Editing a helical minibinder against the protease inhibitor Inh

The site on the protease inhibitor Inh from Methylobacteriaceae mixes nonpolar, polar and charged groups across strands and loops. A binder has to displace water from this uneven surface without leaving buried polar groups short of partners. The design considered here is a helical minibinder of 68 residues. All structures and binding outcomes come from computed predictions, not measurements.

Target sequence: MRITTIQACLAAMPLLATLPAQAMAPEWQGRYRYEHDAGLTEGGSSVHVTYELALGPAGARGGCLFTARGFQTDERIVCQTRAEGPNLTVNFHRYEDGRTVNKYGVAVYKPGEPLFTLSRADGAGLLTRWQALEPDGESVSQNGAFFSKVR

Starting binder sequence: MSKSEEEKIKEEIRKELIELAEILEEALIATIEAIKEAGGEDAAKLKLKAYKIYKAIKKVIFKLYGLV

Backbone model:
């Protein structure tokens, strides 16, 4: 008579085990942008770099895409994120072409290496702490308000 | 501080940034030449060094345009 009792218990458990864990908290999903503009060259070319971070569906299959485009800059990084409390760490995974070396054949970052951390502090807006990534035109400060959520 | 004094300070900073860019360019050229003589893991380390010098030159260029 134990077989009937065991079957009833097993039937209840599988429904709870099938719920997927979310890789990205909904509050972080979207597009983030940091624009740096240093003016024009003598030839009229813009000295401007745009950094974008796309998280969740906006980050395509990987859920995280970081791009830098502009003055002598064209870099596309597939990233991975880790959320802890108010912090989101953005880690290097690979370049968009699947390699871990950049277009110059240089291993600038190691897989899993933290590039920067975003923080949502009370009343402070969105703060960035730069880690392995060193954006062009950044001041000597490693902390500040750089990214704004676009959508 | 007067506008004339401010412009003299900016000019001095420009001269220092140009000199730094020249020093970094010389270091970049030397590092590239060293890559030609190296192999394997040593060449990979030198390539990373060359890339970091290149990035430093770009930062100097951004600062120079920011003084305009």
């Amino acid at each position: 008579m134990r077989i009937t009792t065991i079957q009833a218990c097993l039937a209840a458990m599988p429904l709870l085990a099938t719920l997927p864990a979310q890789a990205m908290a909904p509050e972080w999903q979207g597009r983030y942008r940091y624009e740096h503009d240093a003016g024009l060259t003598e030839g009229g070319s813009s000295v401007h770099v745009t950094y974008e971070l796309a998280l969740g569906p906006a980050g395509a299959r990987g859920g995280c895409l970081f791009t830098a485009r502009g003055f002598q800059t064209d870099e596309r990084i597939v990233c991975q994120t880790r959320a802890e409390g108010p912090n989101l760490t953005v880690n290097f995974h690979r370049y968009e072409d699947g390699r871990t070396v950049n277009k110059y054949g240089v291993a600038v970052y190691k897989p899993g290496e933290p590039l920067f951390t975003l923080s949502r502090a009370d009343g402070a807006g969105l703060l960035t702490r730069w880690q392995a990534l060193e954006p062009d035109g950044e001041s000597v400060s490693q902390n500040g308000a750089f990214f704004s959520k676009v959508r | 501080m007067s506008k004339s004094e401010e412009e003299k300070i900016k000019e001095e900073i420009r001269k220092e940034l140009i000199e730094l860019a020249e020093i970094l360019e010389e270091a970049l050229i030397a590092t590239i030449e060293a890559i030609k003589e190296a192999g394997g893991e040593d060449a990979a380390k030198l390539k990373l060094k060359a890339y970091k010098i290149y990035k430093a030159i770009k930062k100097v260029i951004f600062k120079l345009y920011g003084l305009v």

Each candidate is made from the running best, initially the starting design, which has no reliable placement on the target. The first candidate makes F62W and Y65H in binder helix 2, enlarging one ring and making the other smaller and more polar. Against the running best, the pair is predicted to give a poorer binder. It has no reliable placement either, so contacts cannot explain the result.

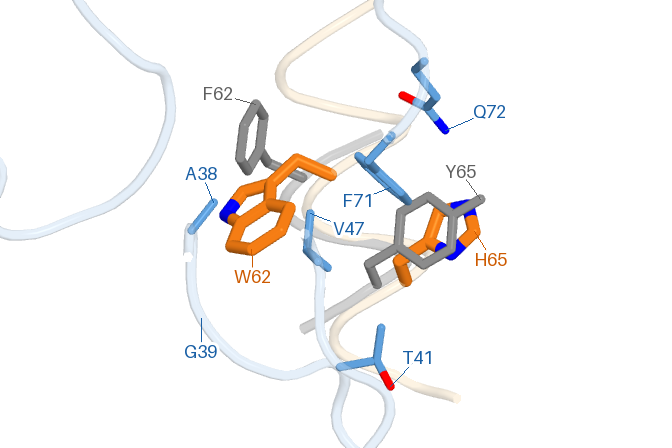
F62W and Y65H near target Thr41, Val47 and Phe71, with old side chains gray, new ones orange and target residues blue. In every panel, a dashed line is a polar contact in that particular model; the text follows the consensus of the predictions, so the two can differ.

The next candidate combines I29K in helix 1 with Y51W and Y65R in helix 2, adding positive charge and a larger ring. For predicted binding, the set is detrimental. The binder's position remains uncertain, and no single edit can be blamed.

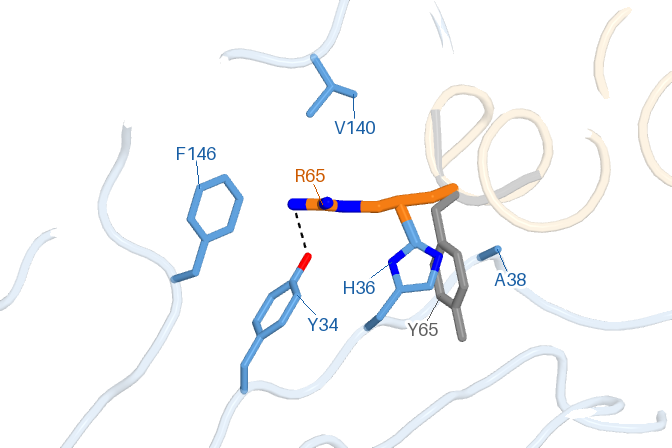
Y65R with target Tyr34, His36 and Ala38.

Y65S alone replaces the binder's phenol ring with a small polar side chain. Swapped into the running best, it impairs predicted binding. Lost nonpolar surface may be the cause, though there are no dependable contacts to check.

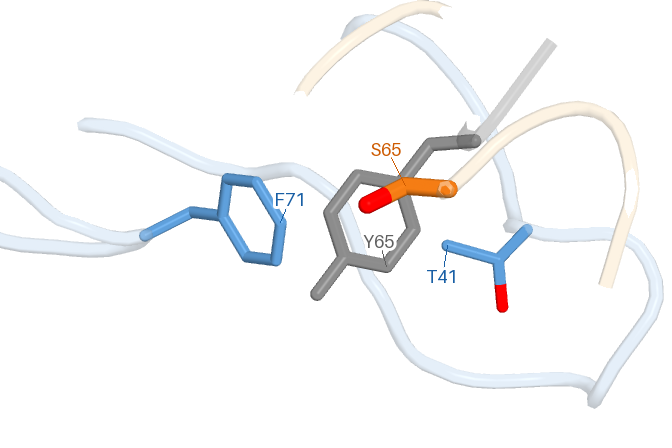
Y65S with target Thr41 and Phe71.

F62I and Y65W exchange one binder ring for a branched aliphatic group and enlarge the other. Swapping them in is expected to give a weaker binder. Again no settled complex emerges to show why.

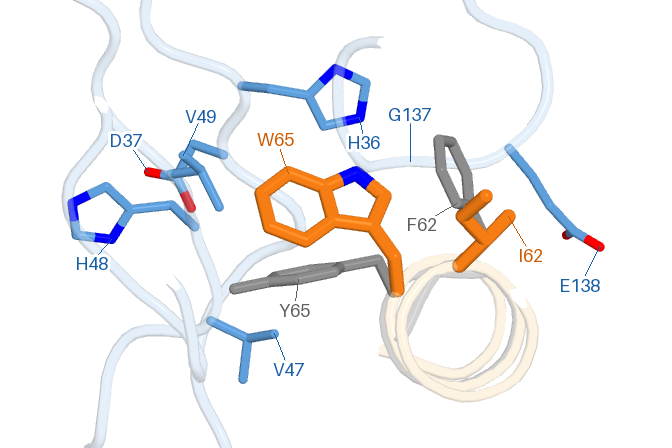
F62I and Y65W with target His36, Val47 and Val49.

Y54F removes the hydroxyl from Tyr54 in helix 2 of the starting design. If it is made, binding is predicted to be far better. The binder now takes a definite position, with its Phe54 against target Gln72. Plausibly the ring is easier to bury without a hydroxyl that must give up water. This candidate becomes the running best.

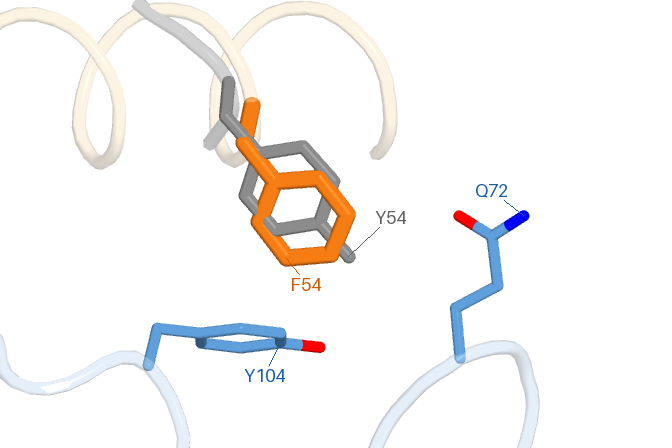
Y54F with target Gln72 and Tyr104.

K47H and Y51E alter helix 2, where binder Lys47 grazes target Gly105 and Val106, and binder Tyr51 lies against target Tyr104, Val106 and Val108. Against the running best, they are predicted to leave a far poorer binder. The defined placement is lost. A carboxylate would probably suit this nonpolar loop patch badly, but the edits are not tested separately.

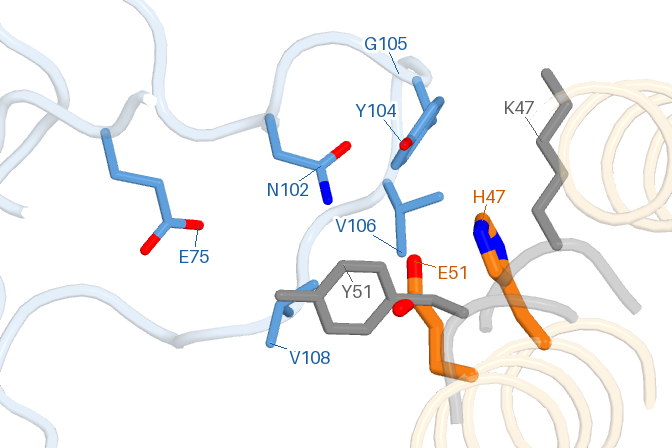
K47H and Y51E with target Tyr104, Gly105, Val106 and Val108.

L48I moves the branch point of binder Leu48, which rests on target Val106. For modelled binding, the edit is strongly detrimental. The binder no longer docks reliably. Since leucine and isoleucine match in size, the cause may be side-chain shape or isoleucine's lower preference for helices.

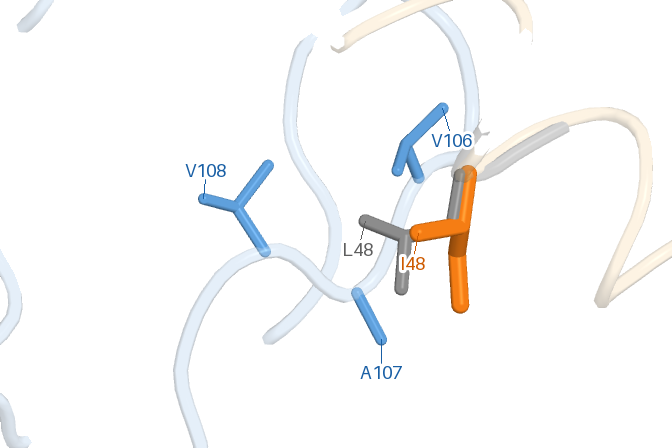
L48I with target Val106, Ala107 and Val108.

K59A shortens binder Lys59, a helix 2 residue that lies against target Glu134 and forms a salt bridge with it. Swapped into the running best, it impairs computed binding. Binder Ala59 touches target Gly137, and binder Phe62 gains contact with target Ala38, but these apparently do not repay the lost charge pair.

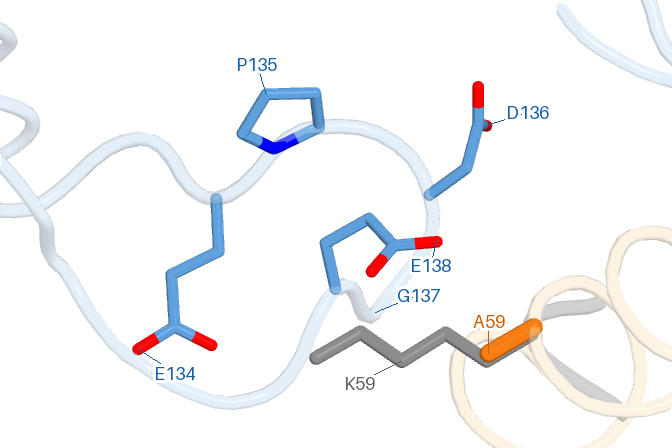
K59A with target Glu134, Asp136 and Gly137.

L48R and Y65L change binder Leu48, on target Val106, and binder Tyr65, on target Thr41 and Val47. Swapping them in is predicted to make a much weaker binder. No trustworthy complex remains. Either a charge beside the valine or the loss of the ring could be responsible.

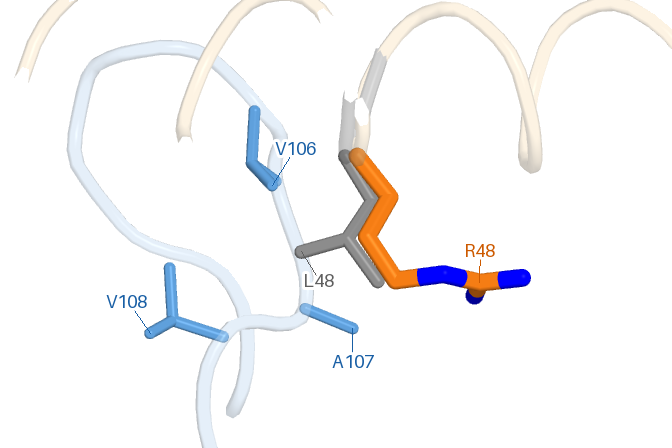
L48R with target Val106, Ala107 and Val108.

A43E and K47L fall early in helix 2, where binder Ala43 has no lasting target contact and binder Lys47 only brushes target Gly105 and Val106. If both are made, binding is expected to be far better. Binder Leu47 settles on target Val106, while Glu43 has no steady partner. In binder helix 1, Ile18 and Ala21 now meet target Phe71, and the Ala21 backbone hydrogen-bonds to target Gln72. Binder Lys55 loses its hydrogen bond to the target Glu134 backbone, and binder Lys58 loses one to target Thr73, along with its packing against Asp136. The binder seems to reseat itself, though neither edit can take sole credit. Both are carried forward.

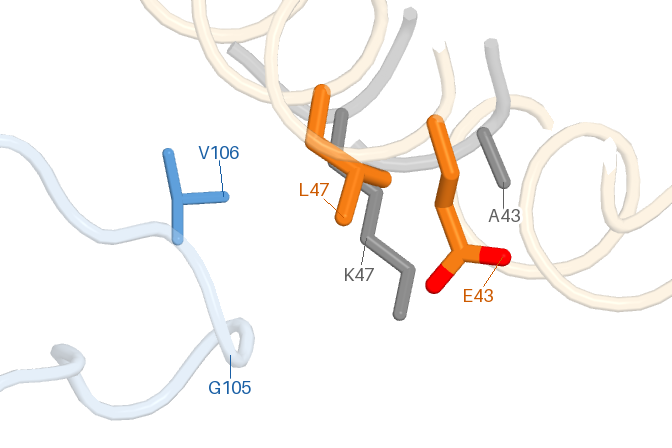
A43E and K47L with target Gly105 and Val106.

L48F adds a ring at binder Leu48, which touches target Val106, while Y51L removes the ring covering target Tyr104, Val106 and Val108. Against the running best, the result is predicted to be a far poorer binder. Its placement becomes uncertain. Both replacements are nonpolar, which suggests that hydrophobicity alone does not satisfy this loop.

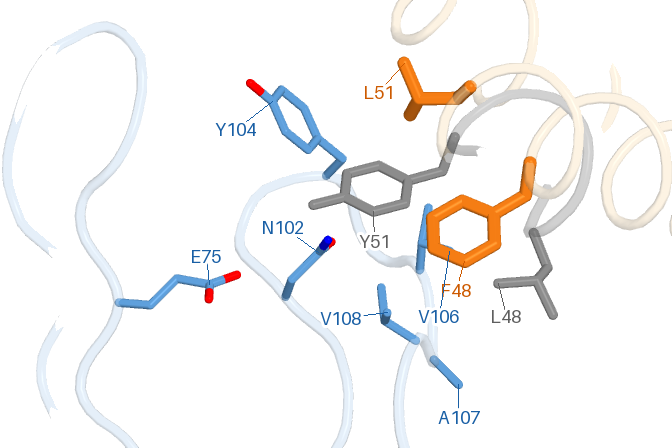
L48F and Y51L with target Tyr104, Val106 and Val108.

I29K, L48A and Y65K affect binder Ile29 on target Tyr104, binder Leu48 on target Val106, and binder Tyr65, now on target Ala38 and Val47. For predicted binding, the combination is severely detrimental. No clear binding position survives, perhaps because nonpolar packing is removed at both ends of the interface.

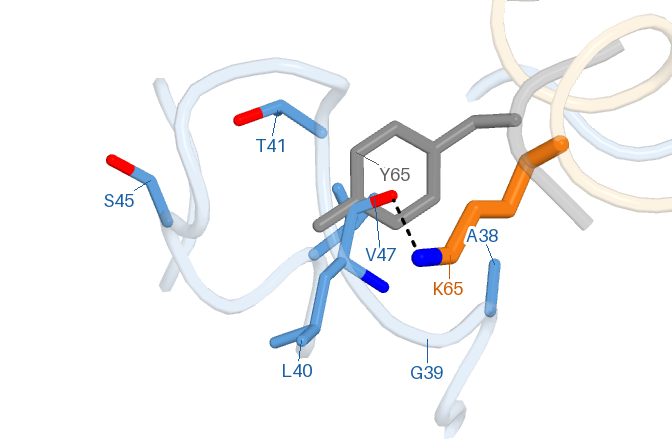
Y65K with target Ala38, Thr41 and Val47.

I32V, Y51L and Y65V each shrink a side chain. Binder Ile32 touches target Tyr104, binder Tyr51 spans that residue and target Val106 and Val108, and binder Tyr65 meets target Ala38 and Val47. Swapped into the running best, the edits greatly impair modelled binding. The complex is no longer well defined. Smaller groups may leave gaps, but each edit's share is unknown.

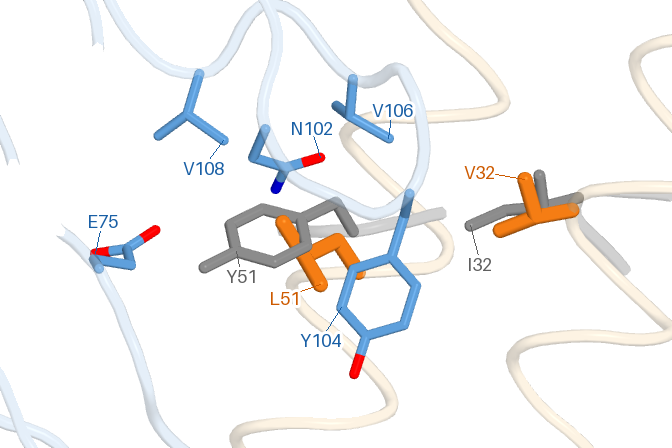
I32V and Y51L with target Tyr104, Val106 and Val108.

Y65F takes only the hydroxyl from binder Tyr65, beside target Ala38 and Val47. Swapping it in is predicted to leave about as good a binder. Phe65 keeps those partners and adds target Gly39, Leu40 and Thr41. Binder Lys52 gains a salt bridge to target Glu134, and binder Lys58 a hydrogen bond to the target Phe71 backbone. However, binder Glu11 approaches target Glu42, and their repulsion may offset the gains. The running best stays as it is.

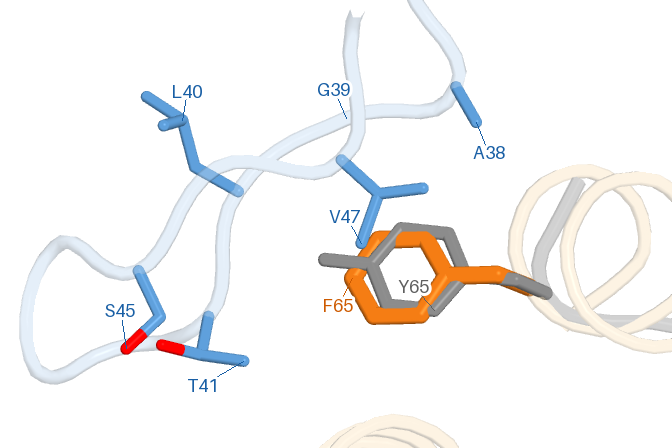
Y65F with target Ala38, Gly39, Leu40, Thr41 and Val47.

F62K puts a flexible, charged chain in place of binder Phe62, which sits against target Val47, Phe71 and Asp136. If it is made, predicted binding is far poorer. The binder cannot be placed reliably. Any attraction to the aspartate seems unable to replace the ring's nonpolar packing.

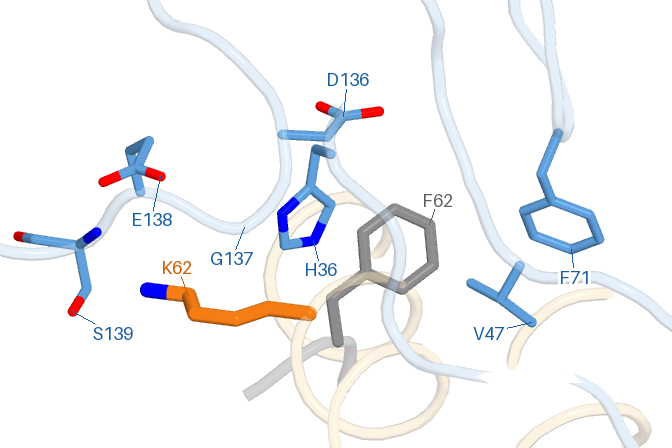
F62K with target Val47, Phe71 and Asp136.

E16A removes a helix 1 charge that has no regular target partner, and Y65F accompanies it at the ring touching target Ala38 and Val47. Against the running best, binding is predicted to be essentially unchanged. Binder Ala16 stays off the interface, and Phe65 adds target Gly39 and Thr41. Binder Lys58 hydrogen-bonds to target Thr73 and the Phe71 backbone, while binder Glu11 again nears target Glu42, possibly cancelling the benefit. This candidate is not adopted.

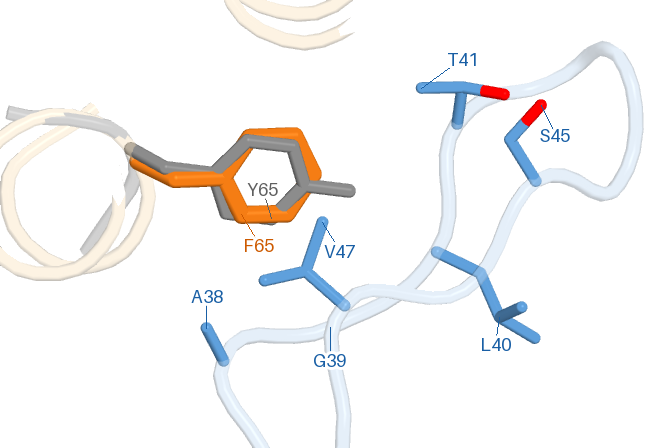
Y65F with target Ala38, Gly39, Thr41 and Val47.

K52Y places a ring at binder Lys52, a helix 2 residue with no persistent target contact in the running best. For computed binding, it is strongly detrimental. The docked arrangement is lost, which the contacts do not explain. Longer-range attraction to target Glu134 might matter, given the salt bridge seen with Y65F alone.

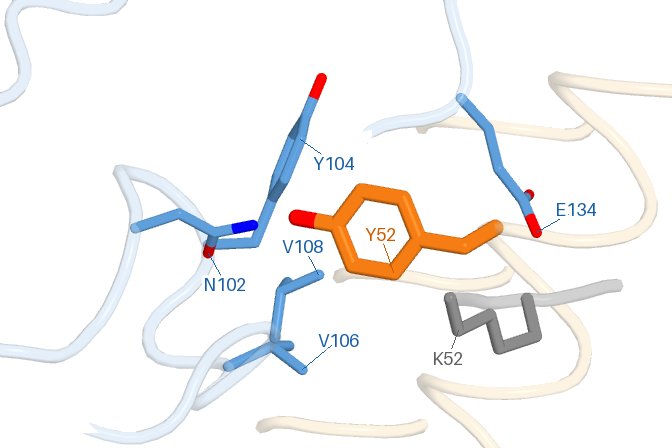
K52Y with target Tyr104, Val108 and Glu134.

Y65K alone replaces the binder ring lying on target Ala38 and Val47. Swapped into the running best, it sharply impairs predicted binding. No dependable placement remains, probably because lysine brings charge to a nonpolar patch and has no flat face to cover it.

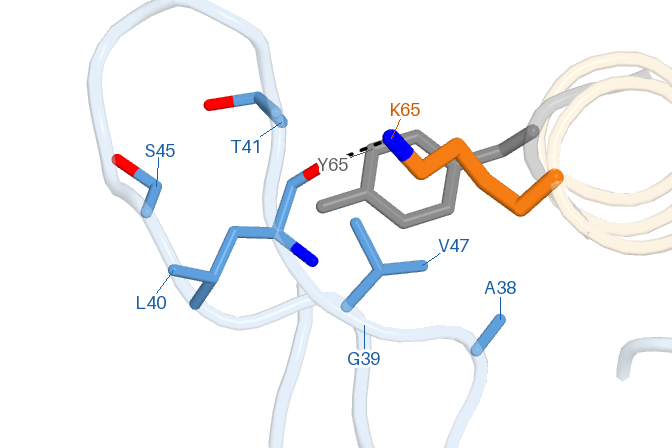
Y65K with target Ala38, Leu40 and Val47.

E16A, L47K and Y65F change binder Glu16, which lacks a steady partner, binder Leu47, on target Val106, and binder Tyr65, on target Ala38 and Val47. Swapping them in is predicted to give a stronger binder. Binder Lys47 still touches target Val106, presumably through its hydrocarbon stem, and Phe65 covers target Ala38 through Thr41 as well as Val47. Binder Ile32 shifts from target Tyr104 to Val106, binder Lys58 hydrogen-bonds to the target Phe71 backbone, and binder Glu11 comes close to target Glu42. Since E16A with Y65F is about neutral, restoring lysine appears to make the difference in this background, perhaps by keeping the packing while offering water a charged tip. All three edits are kept.

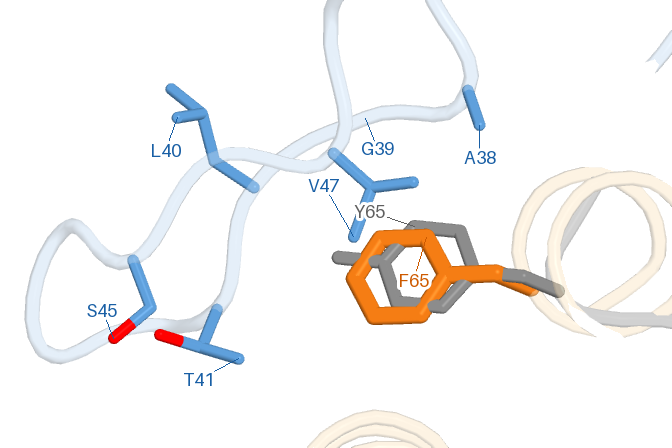
Y65F with target Ala38, Gly39, Leu40, Thr41 and Val47.

This candidate is the overall best and is predicted to bind far better than the start. It carries E16A, A43E, Y54F and Y65F, with binder position 47 back at its original lysine.

Final binder sequence: MSKSEEEKIKEEIRKALIELAEILEEALIATIEAIKEAGGEDEAKLKLKAYKIFKAIKKVIFKLFGLV

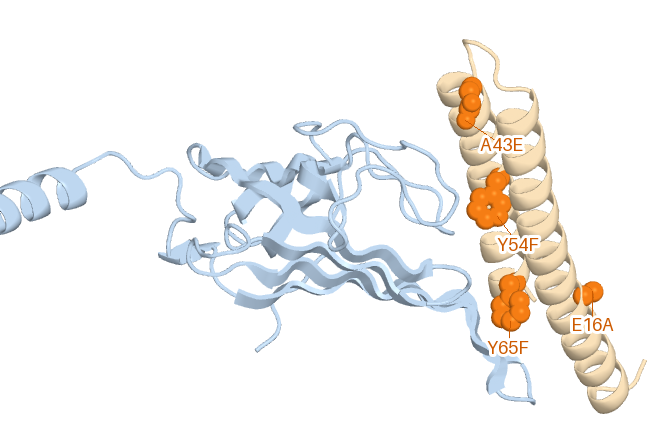
The final complex, with the target pale blue, the binder pale orange and side chains that differ from the start shown as orange spheres.

The predictions favor a binder that covers two largely nonpolar patches. The target loop bearing Tyr104, Val106 and Val108 is met by binder Leu28, Ile29, Ile32, Leu48, Tyr51, Phe54 and Lys47. Single edits support leucine over isoleucine at 48 and phenylalanine over tyrosine at 54, while support for Tyr51 comes only from combined edits. The patch around target Ala38, Val47 and Phe71 takes binder Ile18, Ala21 and the rings at 62 and 65, with phenylalanine favored at 62 and either phenylalanine or tyrosine at 65.

Polar contacts complete the modelled interface. Binder Glu25 pairs with target Lys103 and hydrogen-bonds to target Gln72 and Tyr104, while binder Lys55 and Lys58 form salt bridges with target Asp136. The predictions also favor keeping binder Lys52 and Lys59, although neither has a steady contact in the final complex. They argue against lysine in place of the rings at 62 and 65, and against treating nonpolar side chains as interchangeable beside target Val106.